Q: The target is an HNH nuclease domain-containing protein: MFDYYHRKWKKKQKHILRLDKYKDRVAAMYGRTEEATTVHHIYPAEEYPEYAWCDWNLISVSQGSHNKLENRKTGELTVLGRQLMDITIPGRDWRNKA

The starting antibody Fv, numbered sequentially along its heavy (HC) and light (LC) chains, is: VH: QVQLVQSGAEVKKPGASVKVSCKASGYTFTDYAYSWVRQAPGQGLEWMGVIKTAGNTYYAQKLQGRVTMTTDTSTSTAYMELRSLRSDDTAVYYCARGKGLIMDVWGQGTTVTVSS VL: DIQMTQSPSSLSASVGDRVTITCRASEDIYSALSWYQQKPGKAPKLLIYAADRLQTGVPSRFSGSGSGTDFTLTISSLQPEDFATYYCQQHARGSTFGQGTKLEIK

Backbone model:
Amino acid sequence: MFDYYHRKWKKKQKHILRLDKYKDRVAAMYGRTEEATTVHHIYPAEEYPEYAWCDWNLISVSQGSHNKLENRKTGELTVLGRQLMDITIPGRDWRNKA
Amino acid sequence: QVQLVQSGAEVKKPGASVKVSCKASGYTFTDYAYSWVRQAPGQGLEWMGVIKTAGNTYYAQKLQGRVTMTTDTSTSTAYMELRSLRSDDTAVYYCARGKGLIMDVWGQGTTVTVSS
Amino acid sequence: DIQMTQSPSSLSASVGDRVTITCRASEDIYSALSWYQQKPGKAPKLLIYAADRLQTGVPSRFSGSGSGTDFTLTISSLQPEDFATYYCQQHARGSTFGQGTKLEIK
Repeated sequence: MFDYYHRKWKKKQKHILRLDKYKDRVAAMYGRTEEATTVHHIYPAEEYPEYAWCDWNLISVSQGSHNKLENRKTGELTVLGRQLMDITIPGRDWRNKA
Repeated sequence: QVQLVQSGAEVKKPGASVKVSCKASGYTFTDYAYSWVRQAPGQGLEWMGVIKTAGNTYYAQKLQGRVTMTTDTSTSTAYMELRSLRSDDTAVYYCARGKGLIMDVWGQGTTVTVSS
Repeated sequence: DIQMTQSPSSLSASVGDRVTITCRASEDIYSALSWYQQKPGKAPKLLIYAADRLQTGVPSRFSGSGSGTDFTLTISSLQPEDFATYYCQQHARGSTFGQGTKLEIK
């Protein structure tokens, strides 16, 4: 089970938020500017432990966007969360798309 | 049983193209991504790229512009096409599936020989 | 690209030996590292994923360890069927294989 409370994970979250300039990257896909407060695993860490720390698998979101992507109680992806996973190519650096 | 069966060996001249097929059986095709890996004679493994859902691809930089990967969900088949073949493209070409870039099931390999 | 360097390139060992093979990444790949076994004329076979997780059906004498840049595959008691070439694979950014380690019977 992935430990979201581990000190290393908290450092990684800060790194990803900084990479995303504290902007909600999901909201940005719909033309909205919102502040990000947390980091979402695109491919769930429970099923994909090998991707749990990869930058391409981590996306900065507001709590609002996070609630749209996964069920907070179960950690399961919603339809929208699964759609985001489906368009994300493992290992591709979507932040520096050239 | 879960398996990937690839098309047969190919002999090609420089400048031609080759398209290798990889037919899946025994599982739900669309649950997985499909990687292609090649191995030149006596050499190591070289990752060529991956496809997840139609049109969602990521190719090794070395092959960008020469390779196209596609799938046909109606036949549970992945395809890899390599264009503008050169003699150093002579290799065994493998397809492999995974729920990401981990390759847990591999096809038997397809030998492609490029010679003038 | 992330380069993967395996050591040694080849080694000879006897049945029953403890064997270690290492793989070093040119940059941090966290735990996005897999190990494969390949016998001549055959497709590779997945042994270890996520650096230290044993694939289903793989004997428990195989184990993986490491994170970040340095990774190890260990065979605790070498068996006759383990003579093969071993590859590591990173999948943190695209994918790259190491050059391979050929394990031969002494």

A: All structures and outcomes here are computed predictions, and none has been confirmed by experiment.

Q: The first step combines HC Y58N with LC S31P and A32K. What is the expected effect on binding?

A: HC Tyr58 rests against target Ile89, Gly91 and Arg92. LC Ser31 grazes target Pro49 and Glu50, and LC Ala32 grazes target Glu50 and Cys54. Binding is expected to diminish greatly, so the starting design remains the incumbent. The variant has no reliable pose, leaving the cause open.

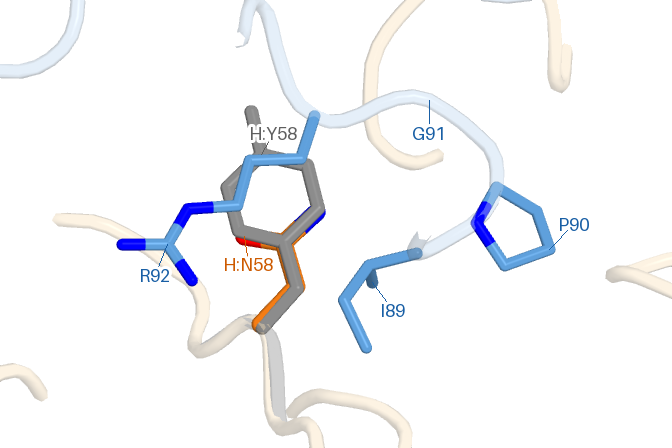
HC Y58N overlaid on the earlier pose near target Ile89 to Arg92, with the old side chain gray, the new one orange and target residues blue. These views use one predicted model apiece and draw its polar contacts as dashes; the text follows the consensus of the predictions, so the two can differ.

Q: Is binding preserved, improved or reduced following LC A32Y and Y49R?

A: LC Ala32 and the framework residue LC Tyr49 both lightly touch target Glu50. Predicted binding is sharply reduced, and both substitutions are dropped. No dependable pose emerges. LC position 32 may lack room for a large side chain, though neither step isolates it.

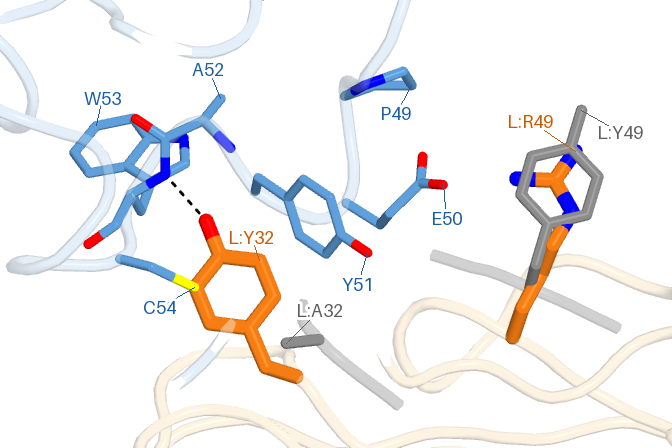
LC A32Y and Y49R beside target Pro49 to Cys54.

Q: Does a variant with HC K52N, HC I102P and LC A92P keep, gain or lose binding?

A: HC Lys52 lies against target Asp86 and HC Ile102 against target Glu50, while the LC Ala92 backbone hydrogen-bonds to target Trp56. The variant is likely to lose much of its binding and is set aside. It cannot be placed with confidence. Two new prolines could distort the loops, but that is conjecture.

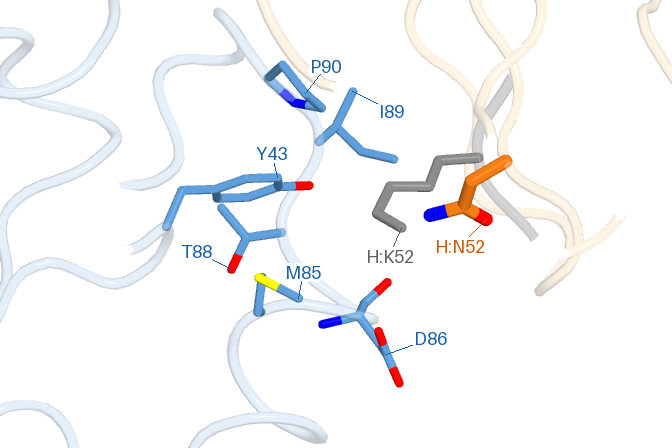
HC K52N overlaid on the earlier pose near target Tyr43, Asp86 and Ile89.

Q: Would HC K52S and Y58E with LC A32N be preferred over the incumbent?

A: HC Lys52 and Tyr58 cover target Asp86, Ile89, Gly91 and Arg92, and LC Ala32 sits by target Glu50. No, the incumbent is predicted to bind far better. Without a trustworthy pose, losing the aromatic ring and crowding LC position 32 are only possible explanations.

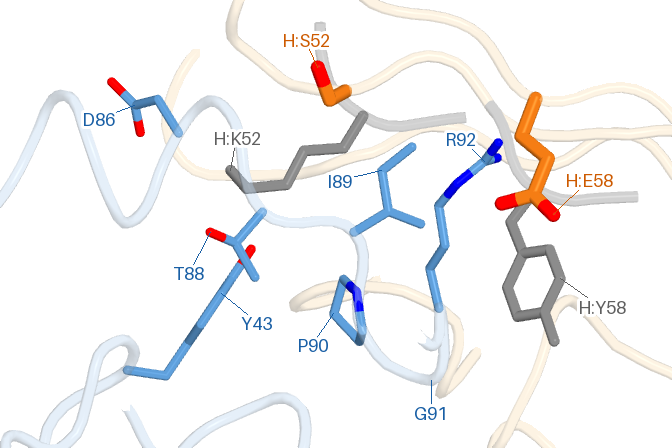
HC Y58E and K52S with target Tyr43, Asp86, Ile89 and Arg92.

Q: What effect is expected from HC A33F alone?

A: HC Ala33, in CDR-H1, makes no consistent target contact. The substitution is expected to enhance binding and joins the incumbent. The new ring reaches target Tyr43, Ile89 and Pro90, probably covering a hydrophobic patch that alanine leaves exposed. HC Lys52 also gains a salt bridge to target Asp86, while LC His91 loses its packing against target Tyr51.

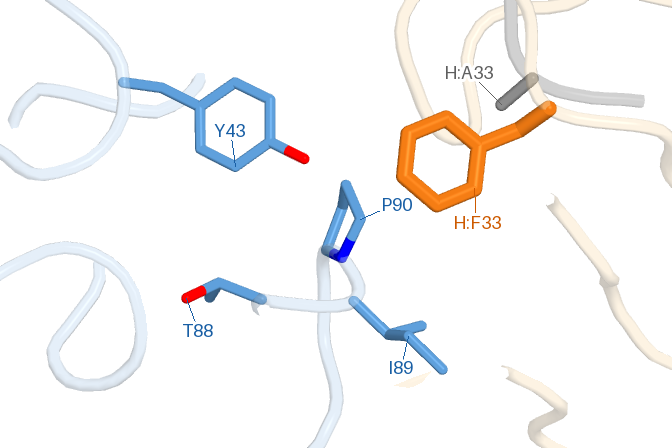
HC A33F with target Tyr43, Ile89 and Pro90.

Q: Do HC F33L and I102T preserve, improve or reduce binding?

A: HC Phe33 covers that patch, and HC Ile102, in CDR-H3, leans on target Glu50. Predicted binding improves, and both are carried forward. HC Leu33 packs against target Pro90 only, and HC Thr102 skims target Glu50 and Tyr51. HC Lys52 trades its salt bridge for a hydrogen bond to target Tyr43 and packing with target Asp86 and Ile89. Leucine may fit more easily, or polar threonine may suit its acidic neighbor; this step cannot separate them.

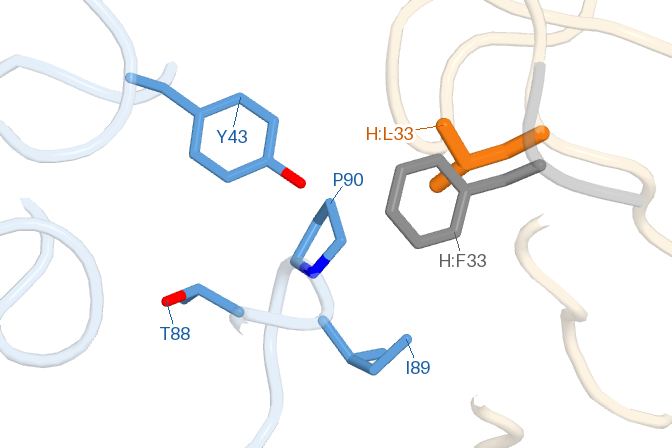
HC F33L with target Tyr43, Ile89 and Pro90.

Q: With HC K52N, HC Y58F and LC H91S, is binding kept, gained or lost?

A: Besides those contacts, HC Lys52 bonds to the backbone of target Met85. HC Tyr58 still lies on target Ile89, Gly91 and Arg92. In this incumbent, LC His91 packs against target Glu50 and Tyr51, hydrogen-bonding to the latter. The variant is likely to gain binding and becomes the incumbent.

HC Asn52 bonds to the backbone of target Asp86 and touches target Ile89, HC Phe58 retains the ring's contacts, and LC Ser91 only brushes target Tyr51, Trp56 and Gly91. Smaller polar residues may ease the fit, though no single substitution earns the credit. HC K52N is evidently tolerable here, which casts suspicion on the prolines that accompany it earlier.

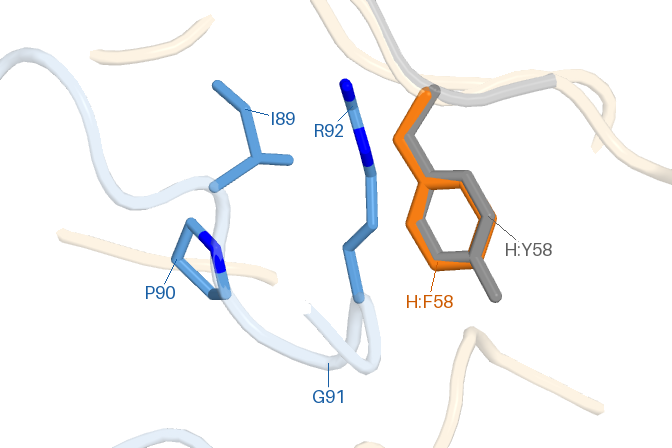
HC Y58F with target Ile89 to Arg92.

Q: Would HC L33F be preferred in this setting?

A: HC Leu33 sits against target Pro90. No, the incumbent binds better in the prediction, so leucine stays. Phenylalanine reaches target Tyr43 as well as Pro90, so lost contact is not the explanation. The site seems to reward a hydrophobic group, with leucine's shape fitting better than a rigid ring.

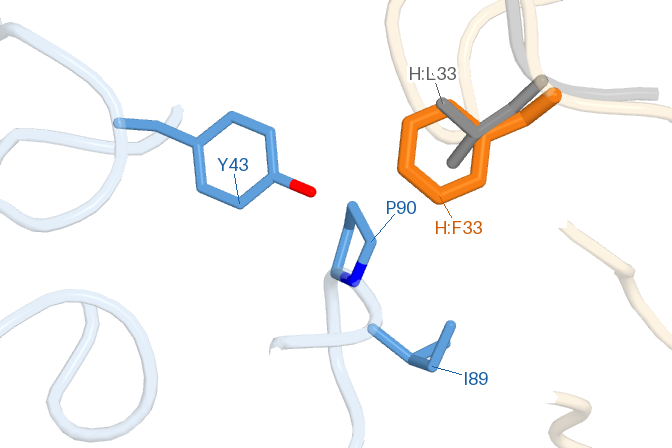
HC L33F with target Tyr43, Ile89 and Pro90.

Q: What is the expected effect of LC G94L?

A: LC Gly94, in CDR-L3, forms a backbone-to-backbone hydrogen bond with target Gly91. Binding is expected to diminish greatly, and glycine stays. Leucine loses that bond and hardly reaches target Gly91. HC Asn52 and Phe58 lose packing with target Ile89 and Gly91 respectively, and the HC Thr57 backbone loses its bond to target Arg92. Glycine probably lets this target loop nestle against both chains.

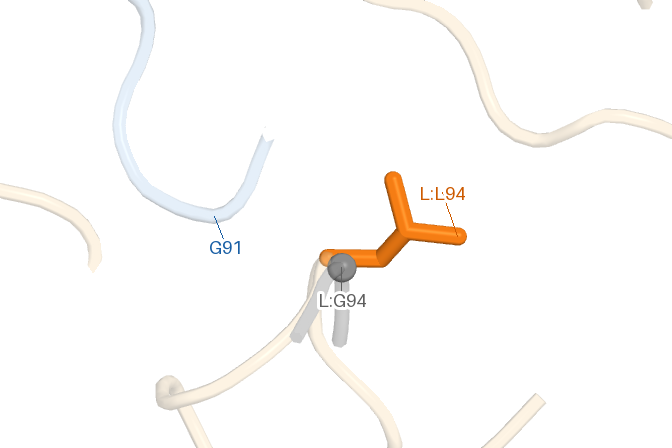
LC G94L with target Gly91.

Q: Is binding preserved, improved or reduced by HC N56M, HC G100H and LC S91F?

A: HC Asn56 bonds to the backbone of target Asp86 and packs against target Ile89. HC Gly100 and LC Ser91 make glancing contacts around target Tyr51. Modelled binding is much reduced, so the incumbent stands.

HC Met56 meets target Ile87 and Ile89 but loses the bond. HC His100 and LC Phe91 both press on target Glu50 and Tyr51, the histidine also bonding to the glutamate. Meanwhile HC Lys99, LC Ser31 and LC Ala32 lose contacts along target Tyr48 to Glu50. The added bulk may displace interactions worth more than those it creates.

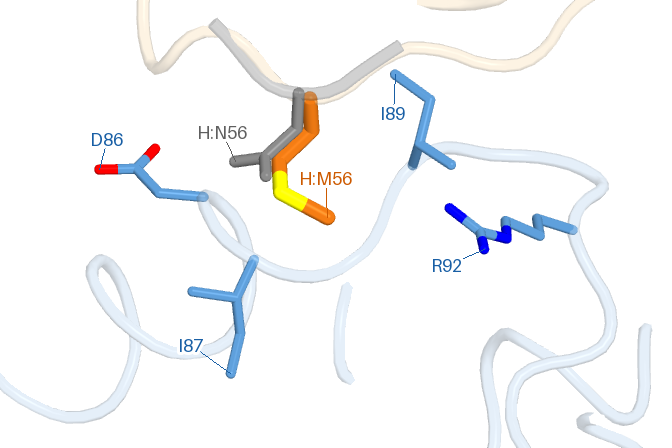
HC N56M with target Asp86, Ile87, Ile89 and Arg92.

Q: Does HC L101I with LC R53L keep, gain or lose binding?

A: HC Leu101 touches target Pro90 and bonds through its backbone to target Tyr51, while LC Arg53 lies on target Pro49. The pair is likely to lose binding and is not kept. HC Ile101 preserves both interactions, but LC Leu53 scarcely meets target Pro49, and LC Ser31 loses its bond to that residue. A looser hold there may be responsible, although isoleucine's branching could also matter.

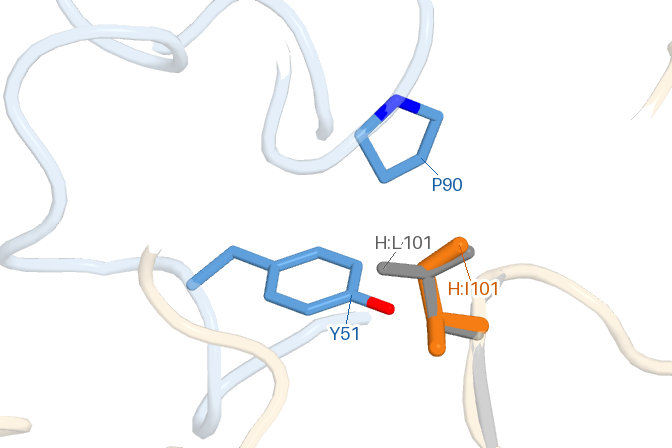
HC L101I with target Tyr51 and Pro90.

Q: Would HC N52K and F58Y with LC S91P be preferred over the incumbent?

A: HC Asn52 bonds to the backbone of target Asp86, HC Phe58 covers target Ile89, Gly91 and Arg92, and LC Ser91 makes only light contacts. No, the incumbent is predicted to bind better. HC Lys52 bonds to target Tyr43 and the backbones of target Met85, Asp86 and Thr88, HC Tyr58 keeps the ring's contacts, and LC Pro91 grazes target Tyr51. However, HC Asn56 and LC Ser31 lose their bonds to the target backbone. Burying lysine's charge or constraining CDR-L3 with proline may outweigh the new bonds.

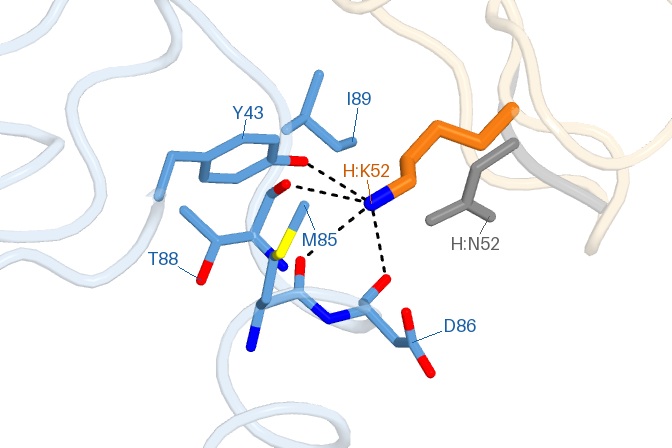
HC N52K with target Tyr43, Met85, Asp86 and Thr88.

Q: What should HC F58Y with LC S31L do to binding?

A: HC Phe58 lies on the same target loop, and LC Ser31 hydrogen-bonds to the backbone of target Pro49. Essentially no effect is expected, so the incumbent is unchanged. HC Tyr58 packs as phenylalanine does, while LC Leu31 merely brushes target Pro49 and Glu50. The serine's bond appears to contribute little.

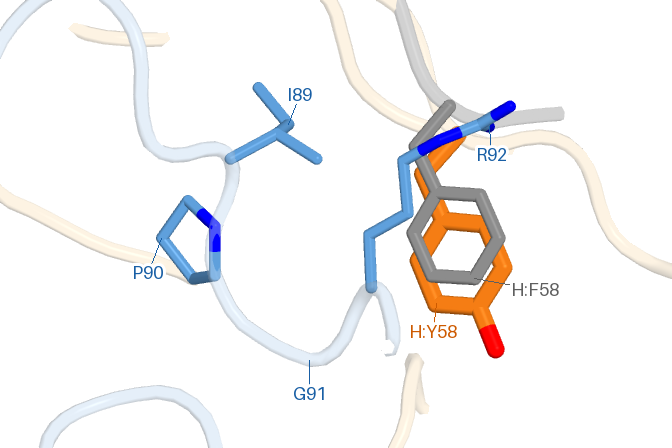
HC F58Y with target Ile89 to Arg92.

Q: Is binding preserved, improved or reduced following HC F58S with LC R53D and G94N?

A: HC Phe58 and LC Gly94 both engage target Gly91, and LC Arg53 rests on target Pro49. Predicted binding is heavily reduced, and none is retained. LC Asn94 keeps the backbone bond, but HC Ser58 no longer covers target Gly91, and LC Asp53 has no stable target contact. Lost packing and a negative charge near target Glu50 are plausible contributors.

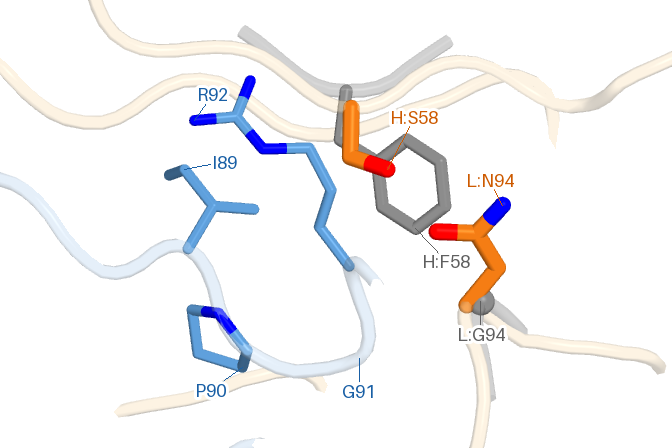
HC F58S and LC G94N with target Ile89 to Arg92.

Q: Does LC S31T alone keep, gain or lose binding?

A: LC Ser31, in CDR-L1, has that bond to target Pro49. The variant is likely to keep about the same binding and does not replace the incumbent. Threonine only skims target Pro49 and Glu50, which supports the inference that the bond is dispensable.

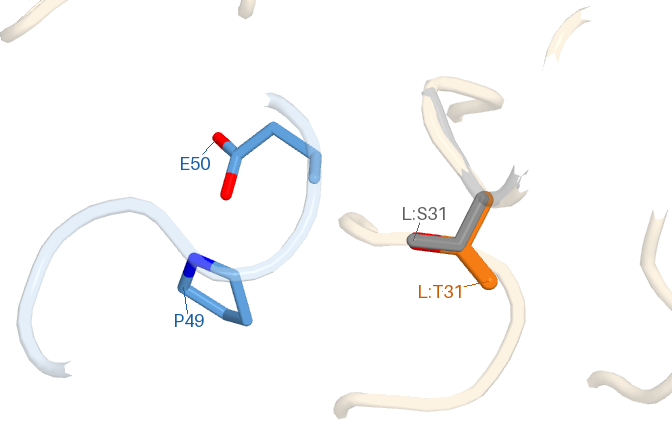
LC S31T with target Pro49 and Glu50.

Q: Would HC V50M with LC Y30E and R53I be preferred?

A: HC Val50 grazes target Ile89. LC Tyr30 hydrogen-bonds to target Lys12 and packs against target Trp53 and Cys54, and LC Arg53 meets target Pro49. No, the incumbent is expected to bind far better. The variant's pose is too uncertain to interpret, though glutamate would be a poor replacement for tyrosine's aromatic surface.

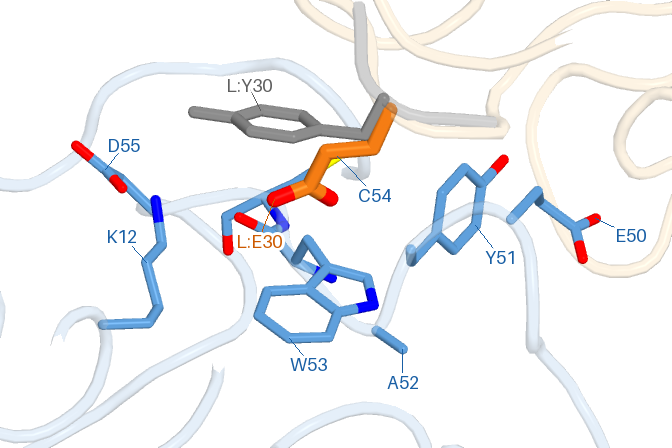
LC Y30E overlaid on the earlier pose near target Lys12, Trp53 and Cys54.

Q: What is the expected effect of HC F58Y by itself?

A: HC Phe58 contacts target Ile89, Gly91 and Arg92. No appreciable effect is expected, and phenylalanine stays. Tyrosine makes the same contacts, so the hydroxyl seems unimportant. The earlier gain involving HC Y58F therefore probably comes from HC K52N, LC H91S or both.

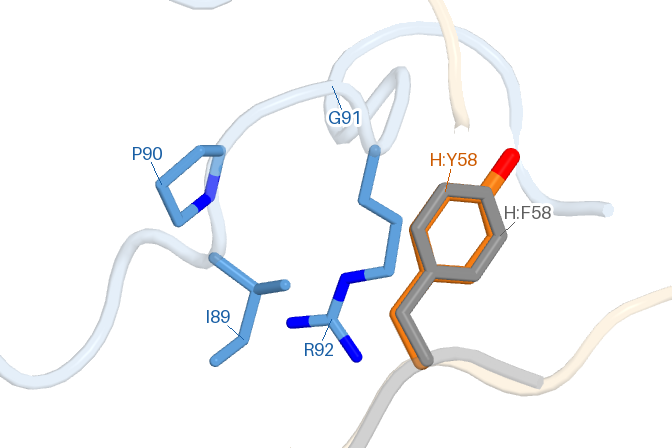
HC F58Y beside target Ile89, Pro90, Gly91 and Arg92.

Q: Which design is best overall?

A: It carries HC A33L, K52N, Y58F and I102T with LC H91S. It is predicted to bind far better than the start, with moderate confidence in the modelled interface. Its sequence is: VH: QVQLVQSGAEVKKPGASVKVSCKASGYTFTDYLYSWVRQAPGQGLEWMGVINTAGNTFYAQKLQGRVTMTTDTSTSTAYMELRSLRSDDTAVYYCARGKGLTMDVWGQGTTVTVSS VL: DIQMTQSPSSLSASVGDRVTITCRASEDIYSALSWYQQKPGKAPKLLIYAADRLQTGVPSRFSGSGSGTDFTLTISSLQPEDFATYYCQQSARGSTFGQGTKLEIK

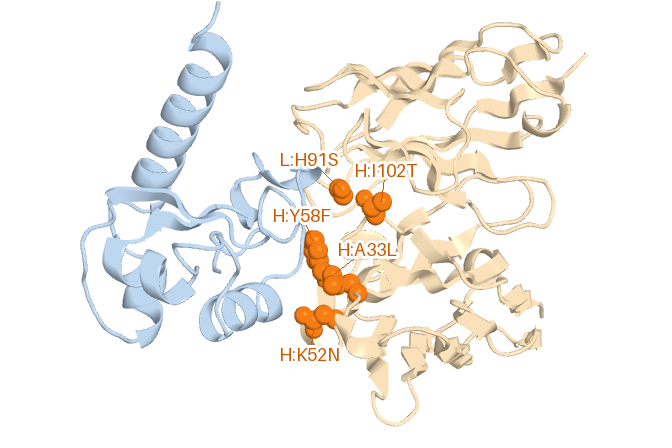
The whole final complex, with the target pale blue, the binder pale orange and side chains that differ from the start as orange spheres.

Q: What does this target want from a binder?

A: Along target Asp86 to Arg92, the predictions favor a hydrophobic residue at HC 33, with leucine ahead of phenylalanine, and either phenylalanine or tyrosine at HC 58. They favor glycine at LC 94 for a close backbone approach and, less certainly, asparagines at HC 52 and 56 that bond to the target backbone.

Along target Tyr48 to Trp56, the favored design keeps HC Lys99 and Leu101 and LC Tyr30, Arg53 and Ala92, with small residues at HC 100, LC 32 and LC 91. LC 31 is tolerant.

The clearest thing to avoid is leucine's bulk at LC 94. Grouped substitutions also argue against new loop prolines, enlarging LC Ala32, removing the HC 58 ring and replacing LC Arg53. Extra contacts alone do not ensure better predicted binding, especially when they displace existing ones.